Side-chain swaps in a nanobody against dihydrodipicolinate reductase

The target is dihydrodipicolinate reductase from Rhodobacterales: MSDKLIWQRINNVGMFCEQITGKHLTSGGLEFVIYPDGRISGTADGQKFSGSWVWRDGFFCRKAELEGKDLGVDCEVIEISNDQMRYTRDKGMGDSAVVEIGKSVPG

The starting nanobody is: QVQLVESGGGLVQAGGSLRLSCAASGFDISYWTMAWYRQAPGKEREWVAAINPDGSSTKYADSVKGRFTISRDNAKNTVYLQMNSLKPEDTAVYYCYVNRFYDYWGQGTQVTVSA

In silico complex, binder last:
């Protein structure tokens, strides 16, 4: 039985840090980590991906850059199913995307 | 290198059908919402349809509901737009689109619907 069809929303920062922060997140060309101290770093198609985040009103709100190009600010609904995270842009009204949740990063 | 390449456009009489394809390379579409937009001459680019990563949810602009169907074949890394009951007002360049980190657009395929 696949549990990937059952998505549970992460509603608070404590749960987000427990389930998501400090782990490798990947989606076939995107490799990044969301750190508990508010940083985001990784690579997207071989280019440096970086940013910052805060948890606000039940949303993951982030500002990001790709090779220094501003990708803007967005607040997203975060959901989890087994080893996957789904994020839905524009406070849940926008596009969704999925990443695989991997192992915790060292140190 | 990310590429989106549309095909299947052409000239068709009103009431006819066309099927557009968008072949993606350089990334795996199975992780991303994919969409179609279109742009008629002298107008802004407008959203047409979107399909979520596993294909379980589709959305359509009101002007195309019931006539257009978006679908995806993740194994072939391809998205489709089936366009039925075409009208002259559907005449436009049709673009495949994904918002991964920023907007990625195909080069477009021309659809021309004659009266």
């Amino acid at each position: 039985m696949s549990d990937k069809l059952i998505w549970q929303r992460i509603n608070n920062v404590g749960m987000f840090c427990e389930q998501i922060t400090g782990k490798h997140l990947t989606s076939g060309g995107l490799e990044f980590v969301i750190y508990p101290d508010g940083r985001i770093s990784g690579t997207a198609d071989g280019q440096k991906f970086s940013g910052s985040w805060v948890w606000r009103d039940g949303f993951f709100c982030r500002k990001a850059e790709l090779e220094g190009k501003d990708l803007g600010v967005d607040c997203e609904v975060i959901e989890i199913s087994n080893d996957q995270m789904r994020y839905t842009r524009d406070k849940g009204m926008g596009d969704s995307a999925v990443v695989e949740i991997g192992k915790s990063v060292p140190g | 290198q990310v590429q989106l390449v549309e095909s299947g456009g052409g000239l068709v009489q009103a009431g006819g059908s066309l099927r557009l394809s968008c072949a993606a390379s350089g990334f795996d579409i199975s992780y991303w919402t994919m969409a179609w937009y279109r742009q008629a001459p002298g107008k802004e680019r407008e959203w047409v349809a979107a399909i979520n990563p596993d294909g379980s949810s589709t959305k359509y602009a009101d002007s195309v509901k019931g006539r257009f169907t978006i679908s995806r074949d993740n194994a072939k890394n391809t998205v489709y737009l089936q366009m039925n009951s075409l009208k002259p007002e559907d005449t436009a360049v049709y673009y495949c689109y994904v918002n991964r980190f920023y907007d990625y657009w195909g080069q477009g395929t021309q659809v021309t619907v004659s009266a």

Every structure and binding effect described here is a computer prediction, not a measurement.

The first candidate, D28Y+F101L (numbered sequentially along the chain), is predicted to weaken binding greatly relative to its parent, the starting nanobody. In the parent's CDR3, Phe101 rests against a nonpolar patch formed by target Leu30, Ala44 and Leu66, while Asp28 in CDR1 makes no lasting contact. Leucine is also nonpolar, but may cover that patch less well than a flat ring. The candidate cannot be placed reliably on the target, so its contacts are unknown, and either swap could be responsible.

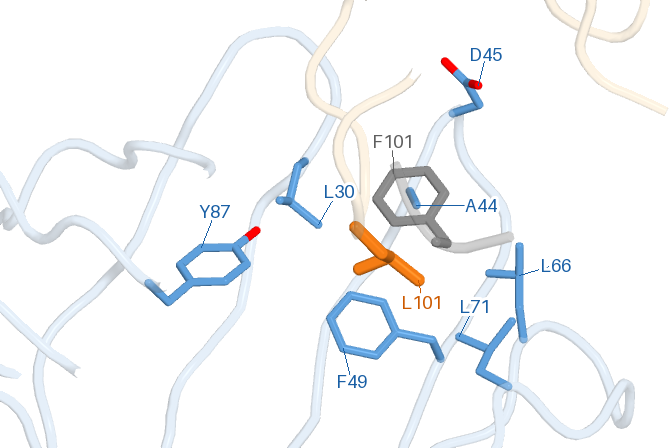
F101L is shown near target Leu30, Ala44 and Leu66, with the old side chain gray, the new one orange and target residues blue. In every panel, a dashed line is a polar contact in that particular model; only those that persist from model to model count as bonds in the text.

With F27T+P53H, the predicted effect is negative. The nanobody's Pro53, in CDR2, lies against target Ala97 and Val98, a nonpolar surface that may suit a compact proline better than a larger, polar histidine. Phe27 in CDR1 has no steady target partner, although aromatic residues here often support the loop from within. The new binding geometry is too uncertain to check either idea.

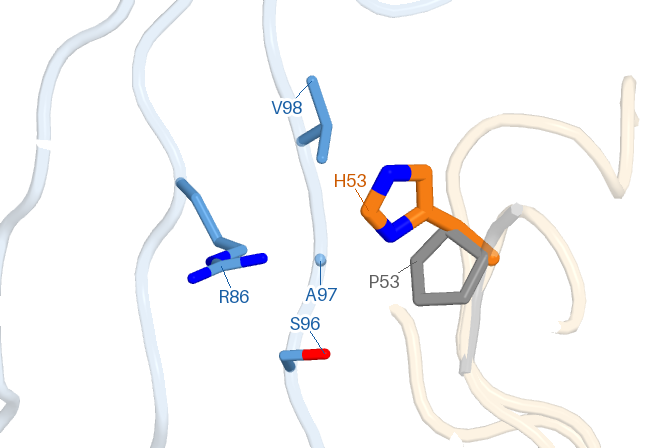
P53H is overlaid on the parent's pose beside target Ser96, Ala97 and Val98.

F27T+Y97N is expected to reduce affinity. The nanobody's Tyr97, at the base of CDR3, only grazes target Asp95, and its Phe27 has no regular contact to lose. The parent's contacts do not explain the result, and the candidate has no dependable placement. Removing two aromatic rings could leave the loops less well supported.

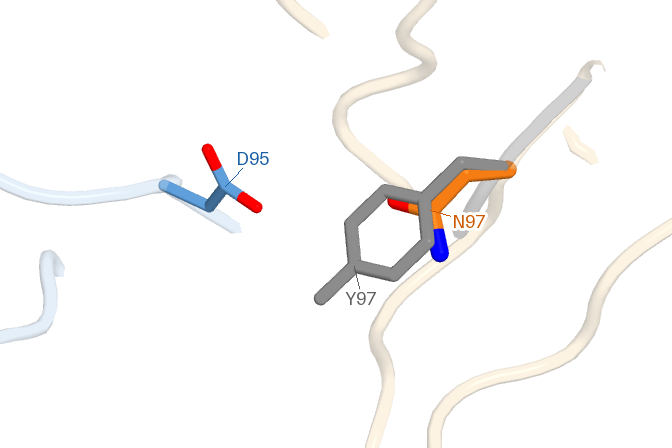
Y97N is laid onto the parent's pose next to target Asp95.

T33V+Y102R is expected to hurt substantially. In the parent's CDR1, Thr33 leans on target Asp95 and hydrogen-bonds with Ser96 through both backbone and side chain. Valine has a similar shape but lacks the hydroxyl. In CDR3, arginine brings a charge to the spot where Tyr102 meets target Leu66 and Leu71. Either mismatch could matter, though no trustworthy complex emerges to show which.

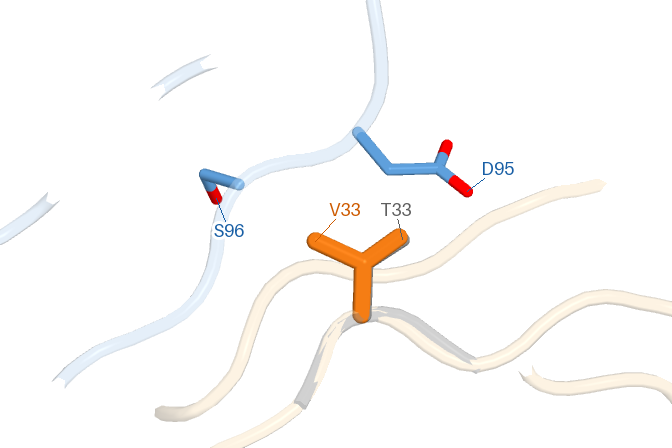
T33V is superimposed on the parent's pose with target Asp95 and Ser96.

The pair Y31F+P53A is predicted to weaken binding. The parent's Tyr31, in CDR1, lies across target Ser27, Val98 and Glu100 and forms a backbone hydrogen bond with Val98. Phenylalanine keeps the ring but drops the hydroxyl, while alanine at nanobody position 53 offers less surface and rigidity than proline. The candidate's position is unresolved, so these are only possible causes.

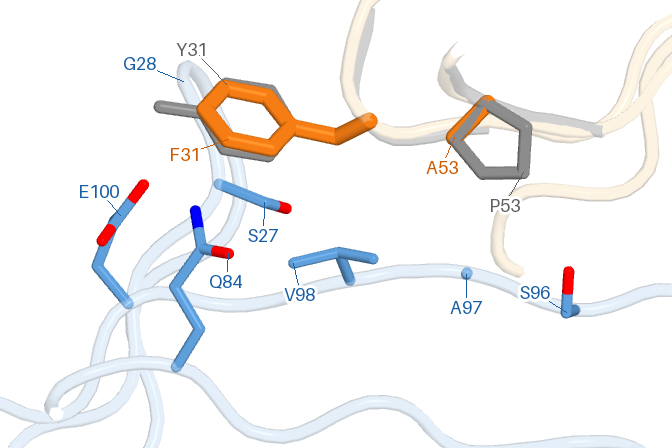
Y31F+P53A is set onto the parent's pose near target Ser27, Ala97, Val98 and Glu100.

For Y31I+N99R, the predicted effect is strongly negative. Asn99 in the parent's CDR3 nestles against target Arg89 and hydrogen-bonds to it, so an arginine here could bring two positive charges together. Isoleucine also removes the CDR1 ring that faces target Ser27 and Glu100. Repulsion is plausible, but the swaps come together and yield no reliable complex.

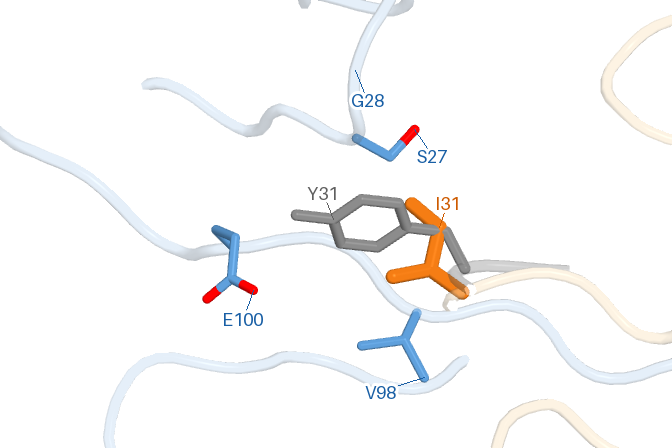
Y31I appears in the parent's pose beside target Ser27, Val98 and Glu100.

D28N+Y31H is expected to hurt binding. Asparagine neutralizes the nanobody's Asp28, which has no steady partner, and histidine replaces its Tyr31 with a smaller, more polar ring. That ring may span target Ser27, Val98 and Glu100 less fully, although the prediction does not settle where this candidate sits.

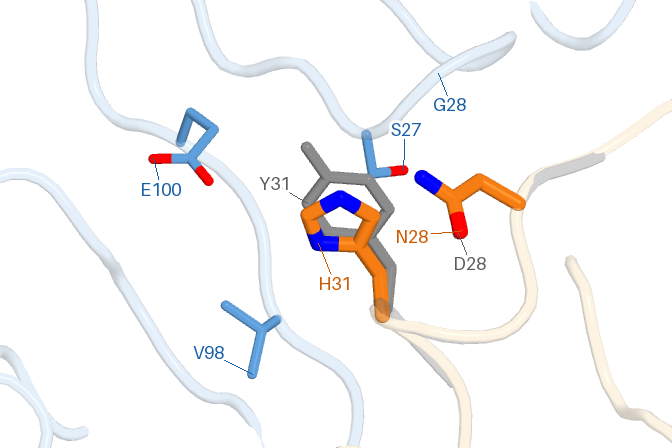
D28N+Y31H is overlaid on the parent's pose with target Ser27, Gly28, Val98 and Glu100.

On its own, D28R is expected to reduce affinity. This isolates a CDR1 position with no lasting target contact, and the variant cannot be confidently positioned, so contacts offer no explanation. Reversing the charge might alter the loop's shape or its electrostatic surroundings. A residue outside the interface is not necessarily free to change.

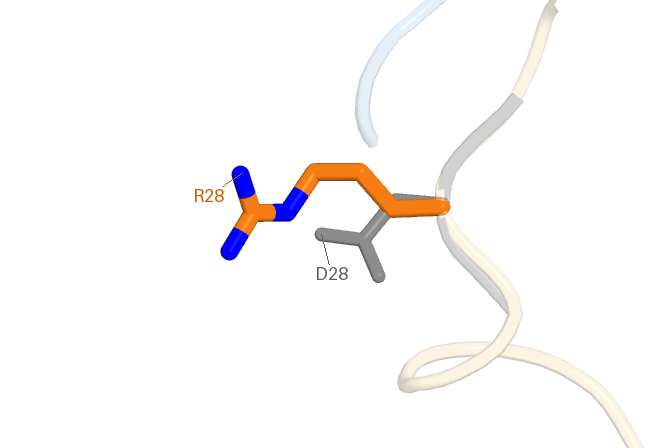
D28R is laid onto the parent's pose, with no target residue near enough to draw.

D28L+P53I is predicted to weaken binding sharply. Isoleucine keeps nanobody position 53 nonpolar, which might seem suitable for target Ala97 and Val98, but it adds branched bulk and releases proline's restraint on the backbone. Leucine meanwhile replaces a CDR1 charge with a greasy side chain. The bound arrangement is uncertain, and the two effects cannot be separated.

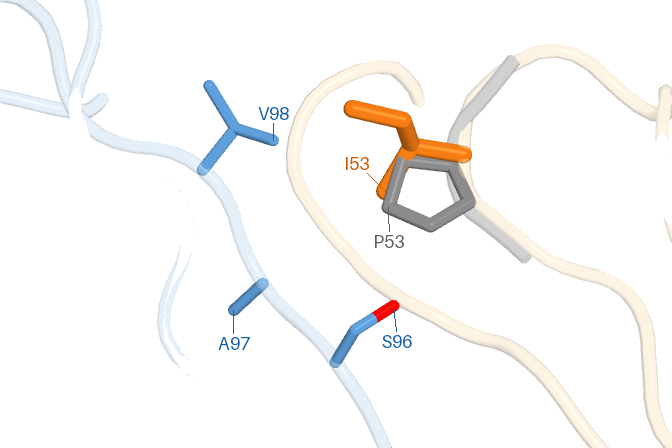
P53I is superimposed on the parent's pose near target Ser96, Ala97 and Val98.

The predicted effect of Y31D+D54N is negative. Aspartate removes the nanobody's Tyr31 ring and would put a negative charge near target Glu100. Asp54 in CDR2 only brushes target Leu5, so it has less contact to lose. That makes Y31D the likelier cause, though there is no credible placement or single swap to confirm it.

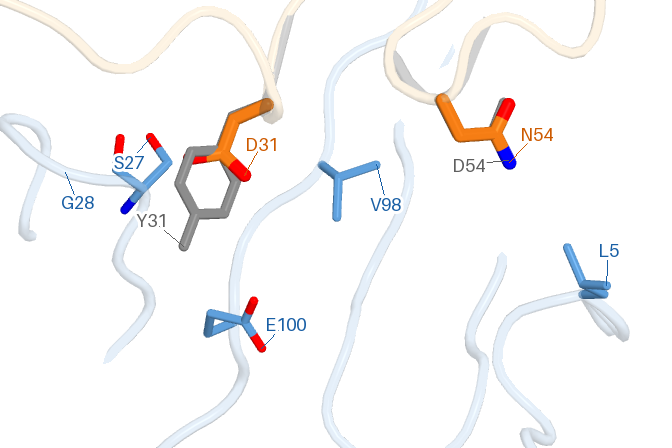
Y31D+D54N is shown in the parent's pose with target Leu5, Ser27, Val98 and Glu100.

Y31W+Y104W is expected to lower affinity. Tryptophan keeps nanobody position 31 aromatic, but its larger ring system may fit poorly among target Ser27, Val98 and Glu100. The parent's Tyr104, in CDR3, makes only glancing contact with target Asp45. Neither tryptophan can be located with confidence, and the starting nanobody remains the parent.

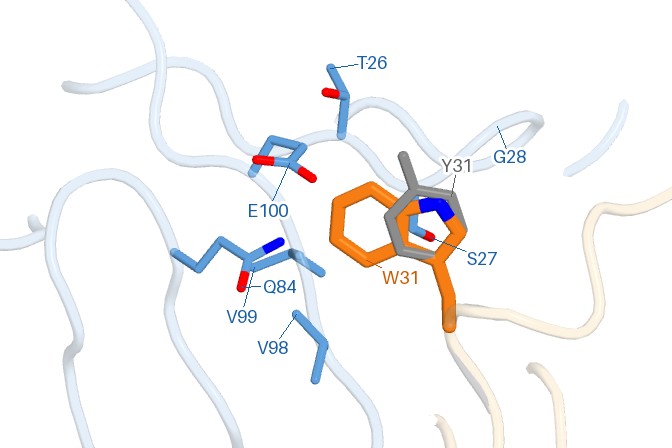
Y31W is set onto the parent's pose among target Thr26, Ser27, Val98 and Glu100.

T33E+N52S is predicted to strengthen binding. Glu33 in CDR1 preserves threonine's backbone and side-chain hydrogen bonding with target Ser96, and now rests against Ser96 as well as Asp95. This closer fit may outweigh two apparent costs: glutamate sits near the like-charged target Asp95, and the nanobody's Asn99 loses its side-chain hydrogen bond to target Arg89. In CDR2, Ser52 gives up asparagine's faint contact with target Ser96, perhaps making room for the glutamate. Neither swap can take sole credit, and both pass into the new parent.

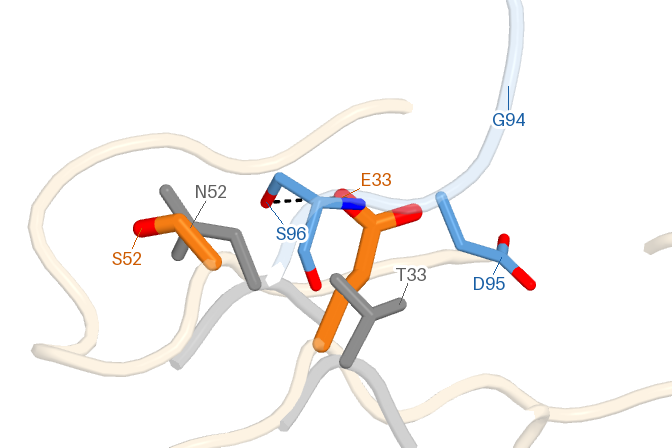
T33E+N52S is shown beside target Gly94, Asp95 and Ser96.

The single swap F27D is expected to hurt greatly. The nanobody's Phe27 has no steady target contact, so lost packing against the target does not explain this, and the variant finds no convincing placement. The effect may be indirect: replacing a large nonpolar ring with a small charge could unsettle CDR1, which carries Tyr31, Trp32 and Glu33.

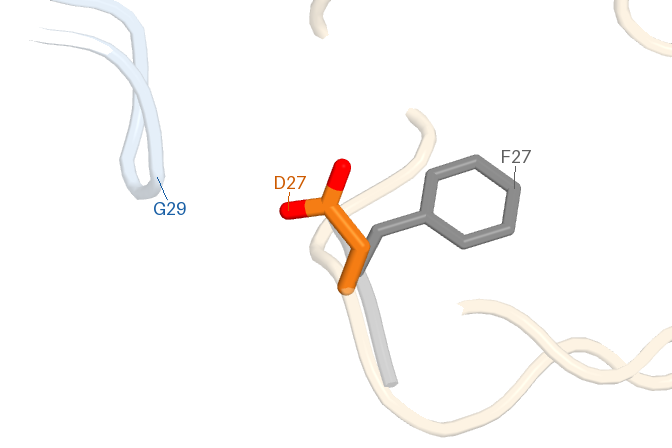
F27D is overlaid on the parent's pose near target Gly29.

For E33S+Y102A, the predicted effect is strongly negative. The nanobody's Ser33 retains the packing on target Asp95 and Ser96 and the hydrogen bonds to Ser96, without glutamate's charge conflict. Its Lys59 even gains a hydrogen bond to the backbone of target Met93. However, where the parent's Tyr102 lies against target Leu66, Lys69 and Leu71, alanine just reaches Lys69. The visible loss is therefore in CDR3, although E33S may contribute.

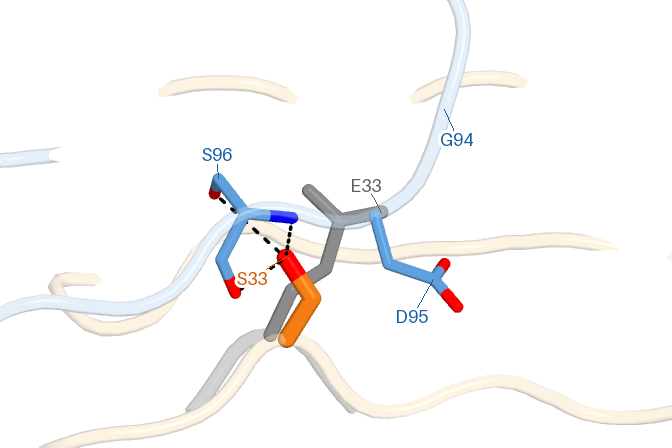
E33S is shown with target Gly94, Asp95 and Ser96.

Y31H+Y102E is expected to reduce affinity by a wide margin. Histidine shrinks the CDR1 ring that meets target Ser27 and Glu100. Glutamate in CDR3 could in principle pair with target Lys69, but it would also bring a charge beside Leu66 and Leu71, where shedding water is costly. With no reliable geometry for the candidate, this remains an inference.

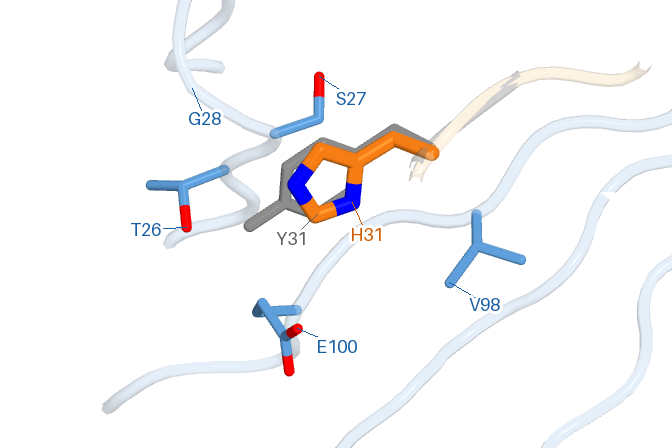
Y31H is laid onto the parent's pose near target Ser27, Val98 and Glu100.

F101Y is expected to enhance affinity. The CDR3 ring keeps its contacts with target Leu30, Ala44, Leu66 and Leu71 and now also reaches Asp45. Because this swap comes alone, the gain traces to one added hydroxyl. Tyrosine seems suited to a nonpolar patch with an acidic rim, offering a ring to the former and a polar tip to the latter. This candidate becomes the parent.

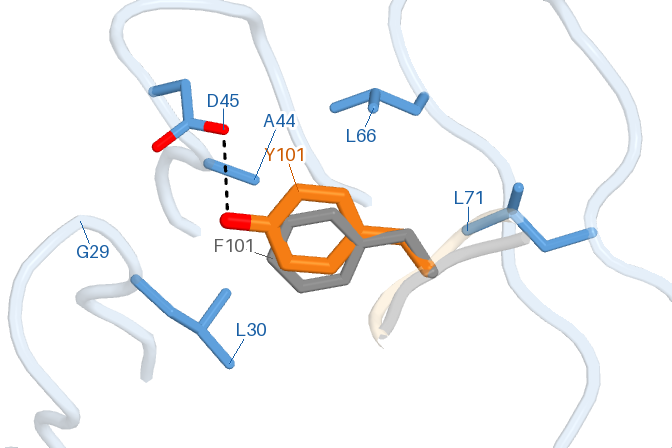
F101Y is shown among target Leu30, Ala44, Asp45, Leu66 and Leu71.

R100K+Y101S is predicted to weaken binding severely. The parent's Arg100, in CDR3, forms a salt bridge with target Asp45, and its backbone hydrogen-bonds to target Arg89. Lysine keeps the charge but lacks arginine's broad hydrogen-bonding head, while serine removes the neighboring ring from the nonpolar patch. Both could loosen CDR3's hold, though the resulting complex is too uncertain to inspect.

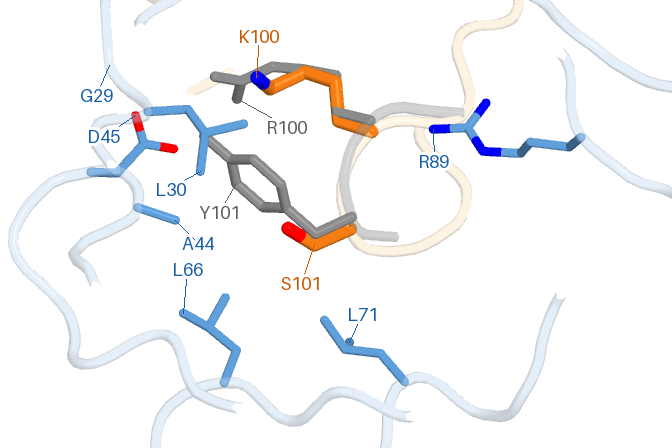
R100K+Y101S is superimposed on the parent's pose with target Ala44, Asp45, Leu66 and Arg89.

S30K+Y102I is expected to help. The contacts do not explain why. Position 30 in CDR1 has no steady partner as either serine or lysine. In CDR3, Ile102 only skims target Leu71, where tyrosine covers Leu66, Lys69 and Leu71, and the nanobody's Tyr101 loses touch with target Leu30. Lysine might offer long-range attraction to an acidic target, or isoleucine might favor a useful loop shape. Both swaps are carried into the new parent.

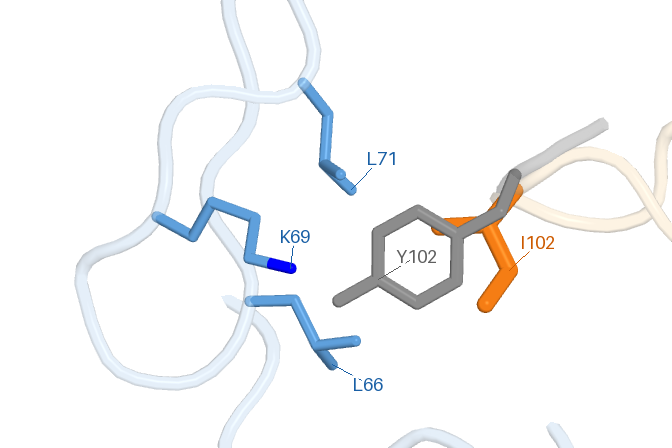
Y102I is shown near target Leu66, Lys69 and Leu71.

With F27D+P53H, the predicted effect is negative. The nanobody's Asp27 now touches target Gly28 and hydrogen-bonds to the backbone of Gly29, but it also approaches the like-charged target Asp45. In CDR2, His53 meets only target Val98, whereas proline lies along Ser96, Ala97 and Val98. Repulsion, reduced packing or loss of the Phe27 ring may outweigh the new contacts, and the parent is kept.

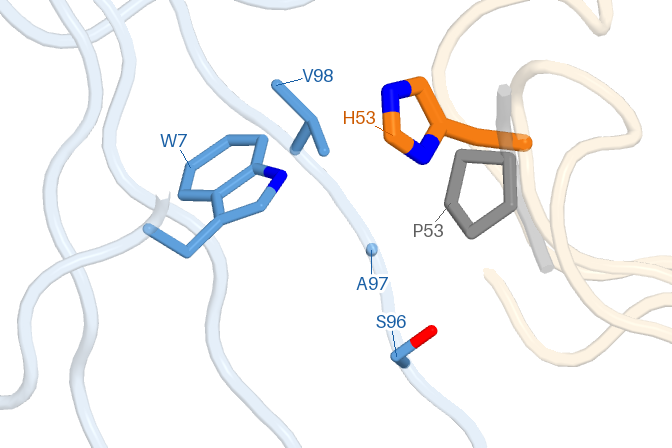
P53H is shown with target Trp7, Ser96, Ala97 and Val98.

The best design overall carries S30K+T33E+N52S+F101Y+Y102I. It is predicted to bind far better than the starting nanobody, and its interface is modelled with confidence.

Its sequence is: QVQLVESGGGLVQAGGSLRLSCAASGFDIKYWEMAWYRQAPGKEREWVAAISPDGSSTKYADSVKGRFTISRDNAKNTVYLQMNSLKPEDTAVYYCYVNRYIDYWGQGTQVTVSA

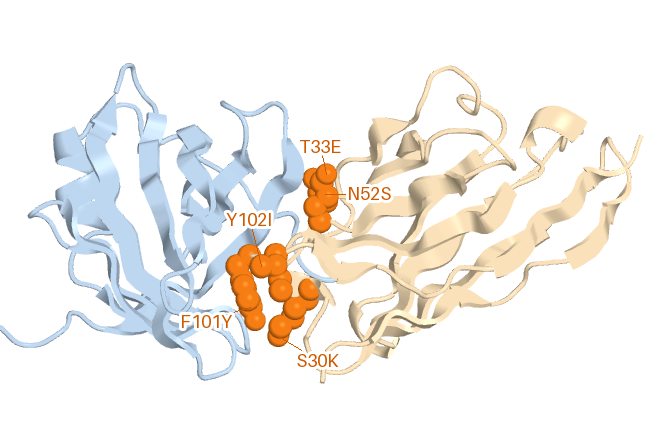
The whole final complex has the target in pale blue and the nanobody in pale orange, with side chains that differ from the start as orange spheres.

The predictions favor a binder that grips two areas of this target. Along the target stretch from Asp95 to Glu100, the nanobody's Tyr31 and Glu33 pair backbone to backbone with target Val98 and Ser96, respectively. Its Trp32 rests on target Ala97, and its Pro53 lies along Ser96 to Val98. Position 33 appears to want a side chain that can hydrogen-bond to target Ser96, with glutamate favored alongside the nanobody's Ser52. Tyrosine at 31 and compact proline at 53 look worth keeping, although every replacement comes with a second swap.

In the other area, the predictions favor a CDR3 whose backbone at Asn99 and Arg100 hydrogen-bonds to target Arg89, with the Arg100 side chain forming a salt bridge to target Asp45. The clearest preference is for tyrosine at nanobody position 101, which in the final model covers target Ala44 and Leu66 and hydrogen-bonds to Asp45. Position 102 seems to suit a sizeable uncharged residue, with isoleucine favored in company with the nanobody's Lys30.

The predictions disfavor candidates that lose the ring at nanobody position 101, put alanine or a charge at 102, or place arginine at 99, opposite target Arg89, though all of that evidence comes from paired swaps. They also favor leaving the nanobody's Phe27 and Asp28 in place: neither holds the target directly, yet every candidate that changes one is expected to bind more weakly.